The target was a DUF488 family protein from a Dehalococcoidia bacterium.

Target sequence: MTEQSEVHIETGSVYHPPDEPFPRLLVMRRWPRGVAKGAVDQWERDLGPSDELRKAYLAGEVDWPAFASRYRAEMAERLSLVAWAAGMARTTGVTLLCGSHPESECHRSILADLIREYLTAEG

Starting minibinder sequence: QSFPLDADLKERFLQLMLRQVRLRKKGKKFRGFSEESLEAFRRFAGDATYEEFMKKKKEIEEE

Folding the sequences together gives this model.
Amino acid sequence: MTEQSEVHIETGSVYHPPDEPFPRLLVMRRWPRGVAKGAVDQWERDLGPSDELRKAYLAGEVDWPAFASRYRAEMAERLSLVAWAAGMARTTGVTLLCGSHPESECHRSILADLIREYLTAEG
Amino acid sequence: QSFPLDADLKERFLQLMLRQVRLRKKGKKFRGFSEESLEAFRRFAGDATYEEFMKKKKEIEEE
């Protein structure tokens, strides 16, 4: 299995994006304040967590492991979008952008894991 | 047969592939697609989308 060395996924804040030439996917349901249209190549609302899940996390009603589990369940309902992002990671490369949350507490890192899992399962 | 993308997702994929062709033409830090990446694109997006990409790529490179 050699495809992992050819997969290119970067993650970052839309306010502090990585310096890579990959298409920039904004993976949030709502457009973030102060971000110009030109900072994003594609806005993929359905790769962001639902408003319900986001609000529950911000209110402290779910912790991070529960958020991650529920986000994965939401993405299972949108597997075609995950497959599409995986295709990009395998071809153009992809940069996954969302807000200023740390990587360990942002869905962009979970999505990167899902993309890698999809590519491994496909072969 | 790989996972089928619908027509809307294939179109989005095509446009992002062409974005990278334009970046390379402008001398940006995209090195072009490897043979393996083009094969992957054909597998993900299907033959028709792949053929459209190759045609439009050639057109961009010849502008």
């Amino acid at each position: 299995m050699t495809e992992q060395s050819e997969v290119h996924i970067e993650t970052g804040s839309v306010y502090h994006p990585p310096d890579e030439p990959f298409p920039r996917l904004l993976v949030m349901r709502r457009w973030p304040r102060g971000v110009a249209k030109g900072a994003v190549d594609q806005w993929e609302r359905d790769l962001g967590p639902s408003d319900e899940l986001r609000k529950a996390y911000l209110a402290g009603e779910v912790d991070w492991p529960a958020f991650a589990s529920r986000y994965r369940a939401e993405m299972a309902e949108r597997l075609s979008l995950v497959a599409w992002a995986a295709g990009m990671a395998r071809t153009t490369g992809v940069t996954l952008l969302c807000g200023s949350h740390p990587e360990s507490e942002c869905h962009r890192s979970i999505l990167a894991d899902l993309i890698r899992e999809y590519l491994t399962a496909e072969g | 047969q790989s996972f089928p993308l619908d027509a809307d997702l294939k179109e989005r994929f095509l446009q992002l592939m062409l974005r990278q062709v334009r970046l390379r033409k402008k001398g940006k830090k995209f090195r072009g697609f490897s043979e393996e990446s083009l094969e992957a694109f054909r597998r993900f997006a299907g033959d028709a989308t792949y053929e459209e990409f190759m045609k439009k790529k050639k057109e961009i490179e010849e502008e």

All structures and binding effects below are model predictions, and experiments might show otherwise.

## Step 1

Leu5Phe/Glu36Ala/Glu39Arg left predicted binding unchanged. In the binder's N-terminal loop, Phe5 added target Ala83 to leucine's contact with Trp84, while Ala36 and Arg39 in helix 2 reached the target's N-terminus. Binder Phe44 lost contacts, possibly offsetting these gains, and the starting design remained the parent sequence.

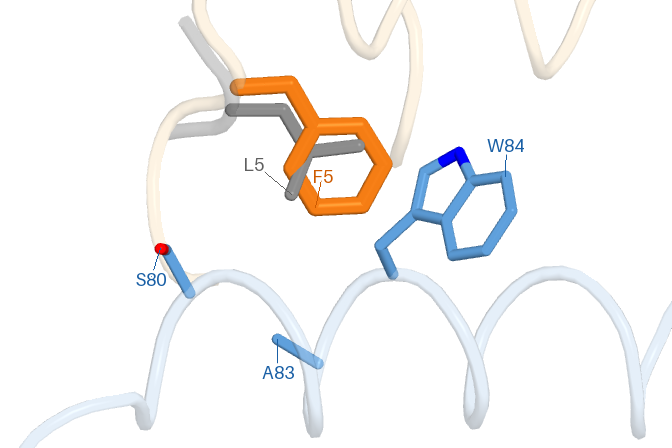
Leu5Phe with target Ser80, Ala83 and Trp84 (old side chain gray, new orange, target residues blue). Each close-up shows one of several predicted models, with close polar atoms joined by dashes; the discussion ignores those that don't recur across predictions.

## Step 2

Met17Ser/Phe30Leu improved predicted binding and was carried forward. Ser17 in helix 1 largely gave up methionine's packing against target Thr91 and Thr92, but loop residue Leu30 settled against target Pro21, which phenylalanine had only grazed. Binder Arg31, Ser37 and Arg43 also gained contacts. Neither substitution could be credited alone.

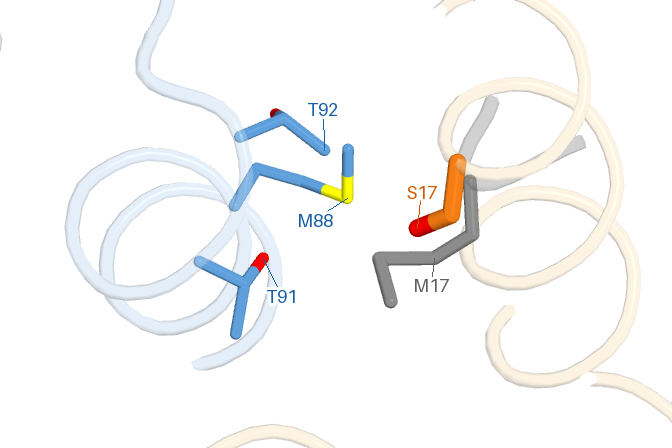
Met17Ser with target Met88, Thr91 and Thr92.

## Step 3

Arg12Ala/Phe13Gln/Ser17Gln, all in helix 1, was predicted to diminish binding sharply. Ala12 lost the salt bridge to target Glu44. Phe13 had covered target Trp84, Gly87, Met88 and Thr91, whereas Gln13 kept only Met88, suggesting that a polar amide suited this largely nonpolar patch poorly.

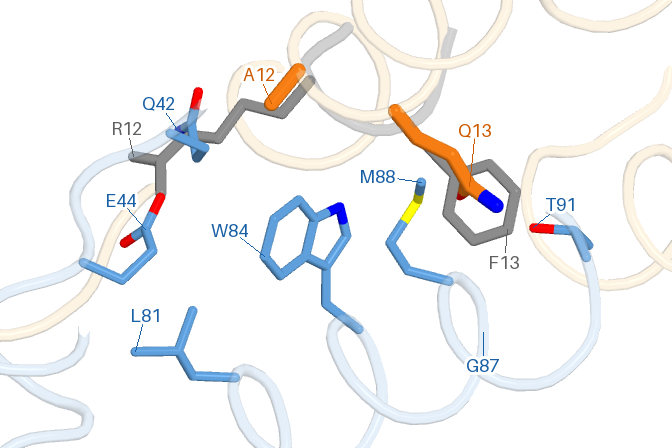
Arg12Ala/Phe13Gln with target Glu44, Trp84, Gly87, Met88 and Thr91.

## Step 4

With Leu9Ile/Phe13Tyr/Leu23Lys in helix 1, predicted binding was greatly reduced. Ile9 lost leucine's contacts with target Ser80 and Leu81 and its backbone hydrogen bond to Trp84. Tyr13 kept the ring contacts and added hydrogen bonds, and Lys23 paired with target Asp41 but lay near the like-charged Arg24. The new polar bonds apparently could not cover the costs.

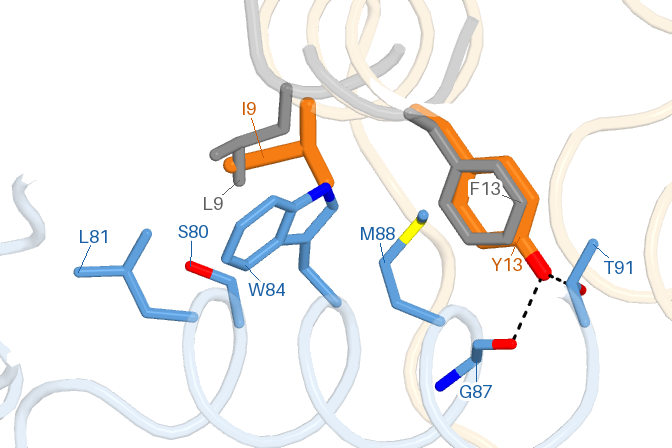
Leu9Ile/Phe13Tyr with target Ser80, Leu81, Trp84, Gly87 and Thr91.

## Step 5

Phe3Ala/Arg12Lys made no appreciable difference to predicted binding and was not retained. Lys12 preserved the salt bridge to target Glu44 and the contact with Trp84, so either cation seemed adequate. Loop residue Ala3 still touched target Leu79 and kept its backbone hydrogen bond to Tyr118.

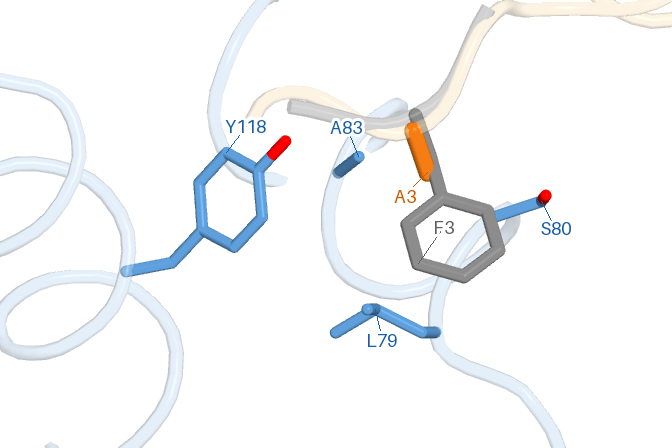
Phe3Ala with target Leu79, Ser80, Ala83 and Tyr118.

## Step 6

Phe3Val/Ala40Leu reduced predicted binding. Unlike alanine, Val3 lost the backbone hydrogen bond to target Tyr118. Leu40 still met target Arg90, but its bulk may have displaced helix 2, since binder Ser37 lost its packing against target Thr91 and binder Arg43 its salt bridge to target Glu122.

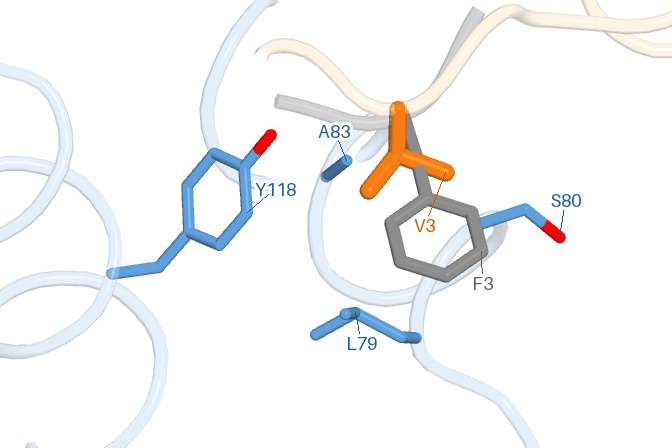
Phe3Val with target Leu79, Ser80, Ala83 and Tyr118.

## Step 7

After the loop substitutions Ser2Ala/Arg31Lys, predicted binding was unchanged, and the parent sequence was kept. The Ala2 backbone bonded to target Glu122, and Lys31 traded a hydrogen bond with target His8 for a salt bridge with Glu6, apparently an even exchange.

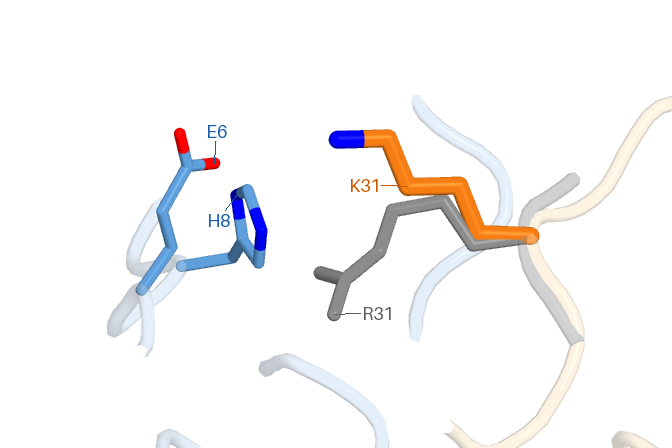
Arg31Lys with target Glu6 and His8.

## Step 8

Leu5Phe/Gln20Ile/Lys28Arg was predicted to boost binding and entered the parent sequence. Ile20 in helix 1 gave up a hydrogen bond to the target Pro21 backbone but offered Pro23 and Thr92 a nonpolar surface. Loop residue Arg28, though near target Arg24, formed a salt bridge with Asp41 that lysine had lacked. Phe5 again reached target Ala83; as this had brought no net gain in step 1, the other two substitutions seemed likelier contributors.

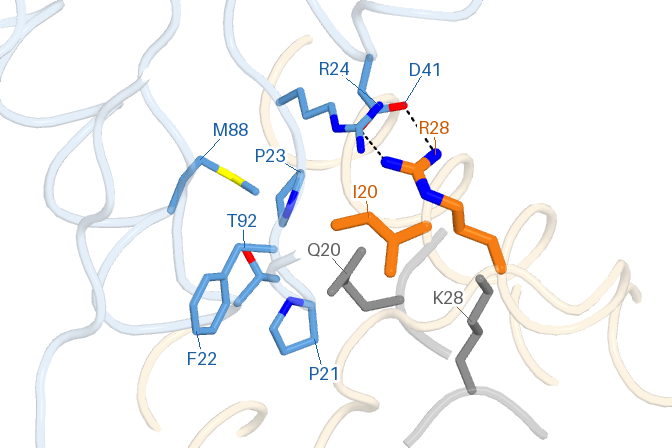
Gln20Ile/Lys28Arg with target Pro21, Pro23, Arg24, Asp41 and Thr92.

## Step 9

Phe13His/Arg28Glu strongly reduced predicted binding. The smaller, more polar His13 hydrogen-bonded to target Thr91 but no longer reached Trp84. Charge reversal at binder position 28 removed the salt bridge to target Asp41, and either loss could have mattered.

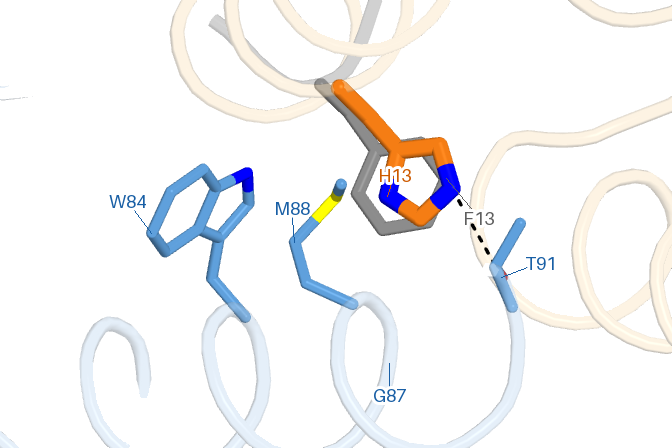
Phe13His with target Trp84, Gly87, Met88 and Thr91.

## Step 10

For Leu9Gln/Phe33Asn, a large reduction in binding was predicted. Gln9 bonded to the target Ser80 backbone but left Trp84, and loop residue Asn33 lost phenylalanine's hold on target Thr91 and Thr92. The amides were probably poor replacements for hydrophobic packing.

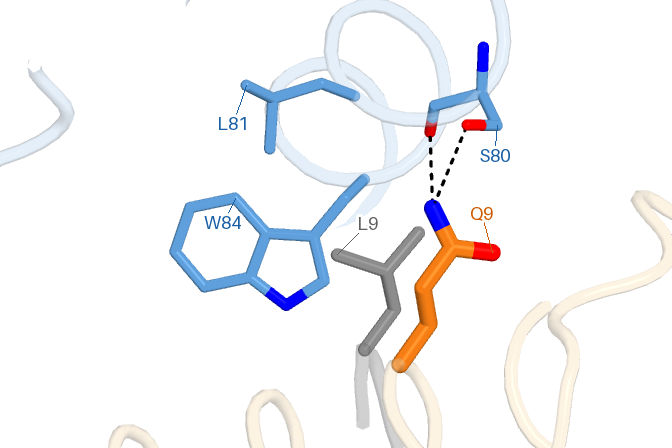
Leu9Gln with target Ser80, Leu81 and Trp84.

## Step 11

Arg28Leu/Leu30Ala was predicted to diminish binding substantially. Uncharged Leu28 could not pair with target Asp41, and Ala30 only brushed Pro21 of the target's Pro21–Phe22–Pro23 stretch, which leucine had spanned. Binder Arg31 also lost its backbone bond to that stretch, suggesting that the whole loop had loosened.

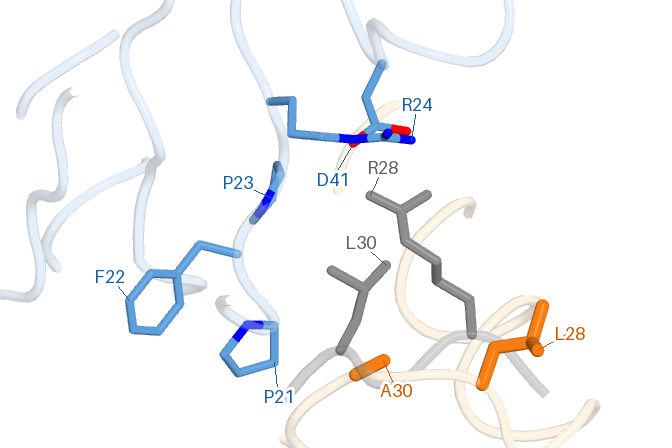
Arg28Leu/Leu30Ala with target Pro21, Phe22, Pro23 and Asp41.

## Step 12

With Leu16Tyr/Leu23His in helix 1, predicted binding was reduced. Tyr16 kept target Gln42, Trp84 and Met88, lost Asp41, and gained Pro23 and a hydrogen bond to Thr92, while His23 stayed peripheral. Binder Leu30 and Ser37 lost interactions, perhaps because the larger ring disturbed the surrounding fit.

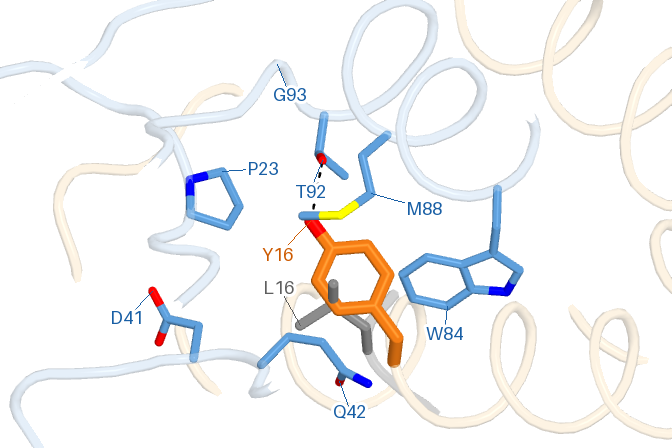
Leu16Tyr with target Pro23, Gln42, Trp84, Met88 and Thr92.

## Step 13

Ser37Thr/Phe41His greatly reduced predicted binding. Both original helix 2 residues had rested against target Thr91, with Ser37 also bonding to its backbone. Neither replacement held a lasting contact and the binder shifted on the target, suggesting that this region helped to position it.

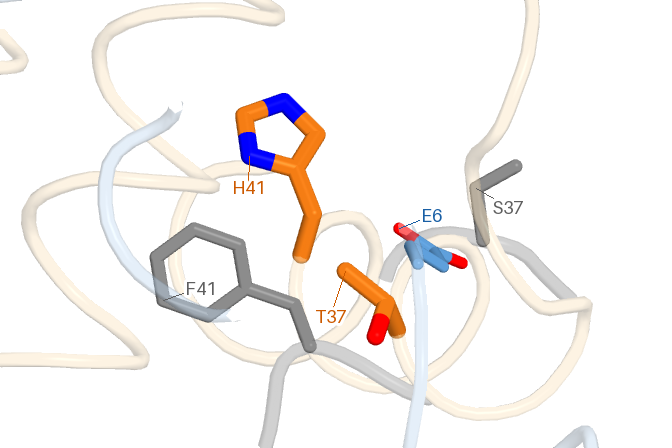
Ser37Thr/Phe41His with target Glu6, the old binder superimposed on the new pose.

## Step 14

Leu23Phe/Ser37Glu/Arg43Lys was predicted to diminish binding. Phe23 met target Asp41 more closely, and binder position 43 stayed out of contact. Glu37 lost the hydrogen bond to target Thr91, from which binder Phe33 and Ala40 also withdrew, as if the long, charged side chain crowded the site.

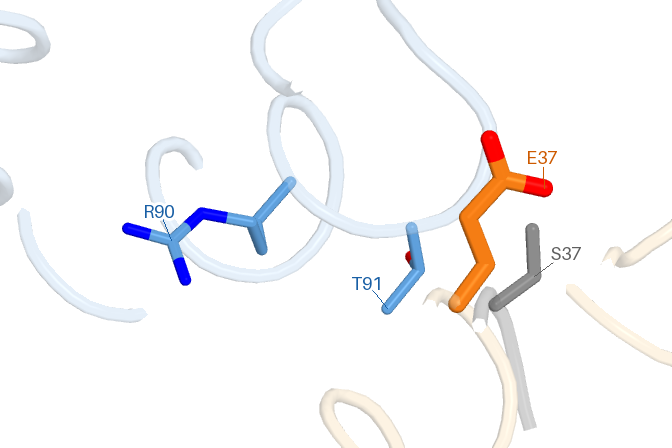
Ser37Glu with target Arg90 and Thr91.

## Step 15

Leu9Trp/Ser37Thr left predicted binding much reduced. Trp9 still touched target Trp84 but lost the backbone hydrogen bond to it and the Ser80 contact. Thr37 touched target Thr91 without serine's hydrogen bond. Added bulk may have been hard to accommodate at either site.

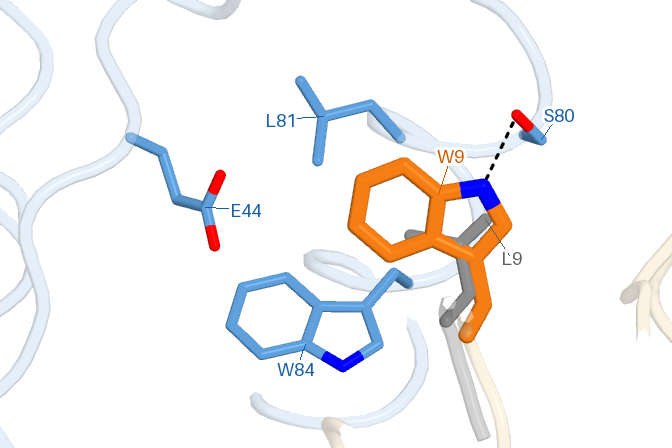
Leu9Trp with target Glu44, Ser80, Leu81 and Trp84.

## Step 16

With Ser37Ala/Glu62Ala, predicted binding was unchanged, and neither substitution was adopted. Binder position 62 in helix 3 stayed clear of the target. Ala37 sat against target Thr91 without the hydrogen bond, implying that small size mattered more than the hydroxyl.

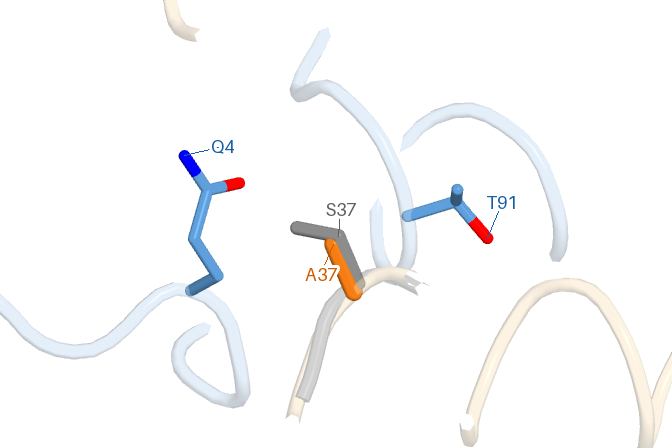
Ser37Ala with target Gln4 and Thr91.

## Step 17

Lys29Arg/Leu30Phe was neutral for predicted binding, so the parent sequence stood. Loop residue Arg29 gained a salt bridge to target Asp19 and contact with Pro21, while Phe30 left Pro21 but kept target Phe22 and Pro23. Gains and losses may have cancelled.

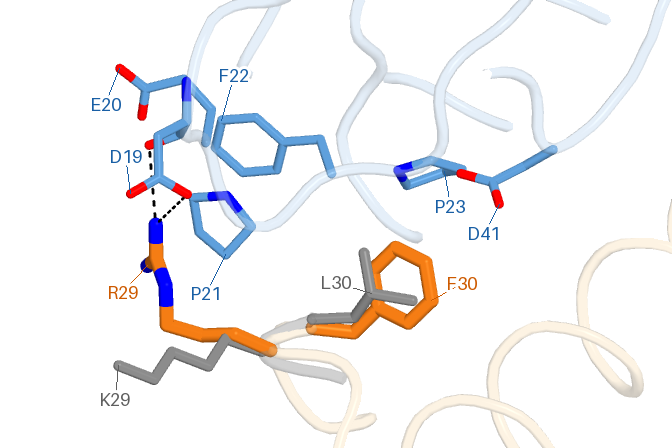
Lys29Arg/Leu30Phe with target Asp19, Pro21, Phe22 and Pro23.

## Step 18

Phe5Trp/Phe13His/Leu16Met was predicted to diminish binding severely. Trp5 stayed on target Trp84, but His13 and Met16 both lost it, and Met16 also left target Met88. As in step 9, histidine's hydrogen bond to target Thr91 seemed insufficient compensation for lost packing.

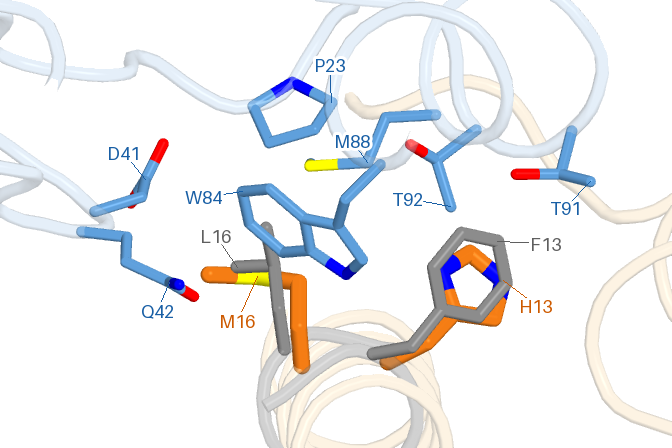
Phe13His/Leu16Met with target Asp41, Gln42, Trp84, Met88 and Thr91.

## Step 19

Leu16Arg/Arg28Lys/Ala40Ser sharply reduced predicted binding. The contacts explained this only partly: Arg16 gained a salt bridge to target Glu44, and Lys28 kept the one to target Asp41. However, Ser40 left target Thr91, and binder Leu9 and Arg19 lost hydrogen bonds. Placing a charge against target Trp84 and Met88 may also have been costly.

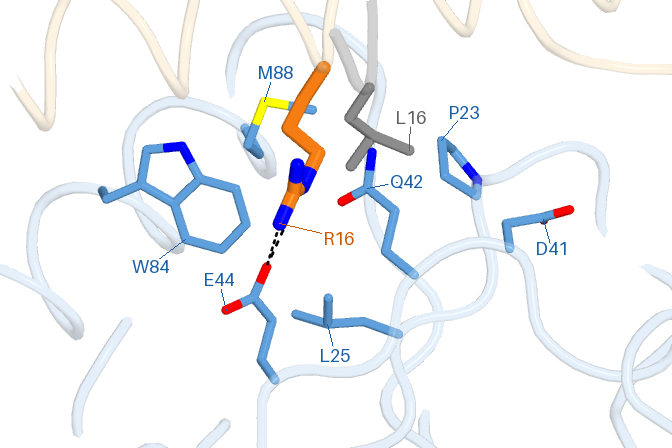
Leu16Arg with target Gln42, Glu44, Trp84 and Met88.

## Final design

The best design came from step 8 and carried Leu5Phe/Met17Ser/Gln20Ile/Lys28Arg/Phe30Leu. Its predicted binding was greatly improved over the start, and its interface was modelled with confidence.

Final sequence: QSFPFDADLKERFLQLSLRIVRLRKKGRKLRGFSEESLEAFRRFAGDATYEEFMKKKKEIEEE

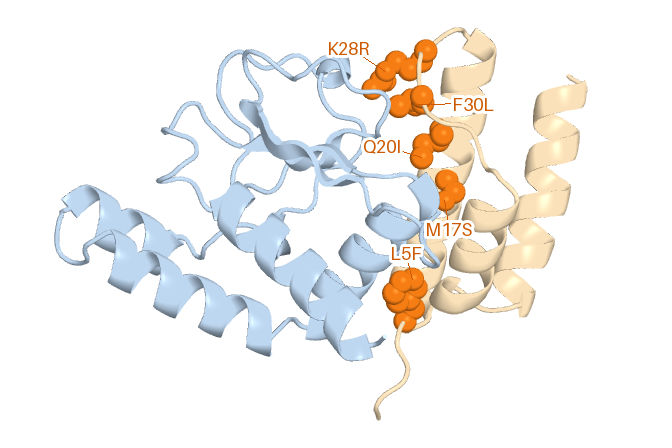
The final complex, with the target pale blue, the binder pale orange and side chains that differ from the start as orange spheres.

The predictions favored hydrophobic cover over target Trp84 and Met88, supplied by binder Leu9, Phe13 and Leu16. Every variant that altered these three fared worse, even with added hydrogen bonds, although each carried other substitutions too. Near target Pro21 to Pro23, the favored binder residues were Ile20 and a sizeable nonpolar side chain at position 30. Cations suited the target's acids: Arg or Lys at binder position 12 for Glu44, and Arg at 28 for Asp41.

Around target Thr91, the models preferred binder Phe33 and Phe41 alongside small residues, namely Ser or Ala at 37 and Ala at 40. They argued against extra bulk at those two small positions, loss of the positive charge at 28, and trading hydrophobic packing for polar contacts at 9, 13, 16, 33 or 41.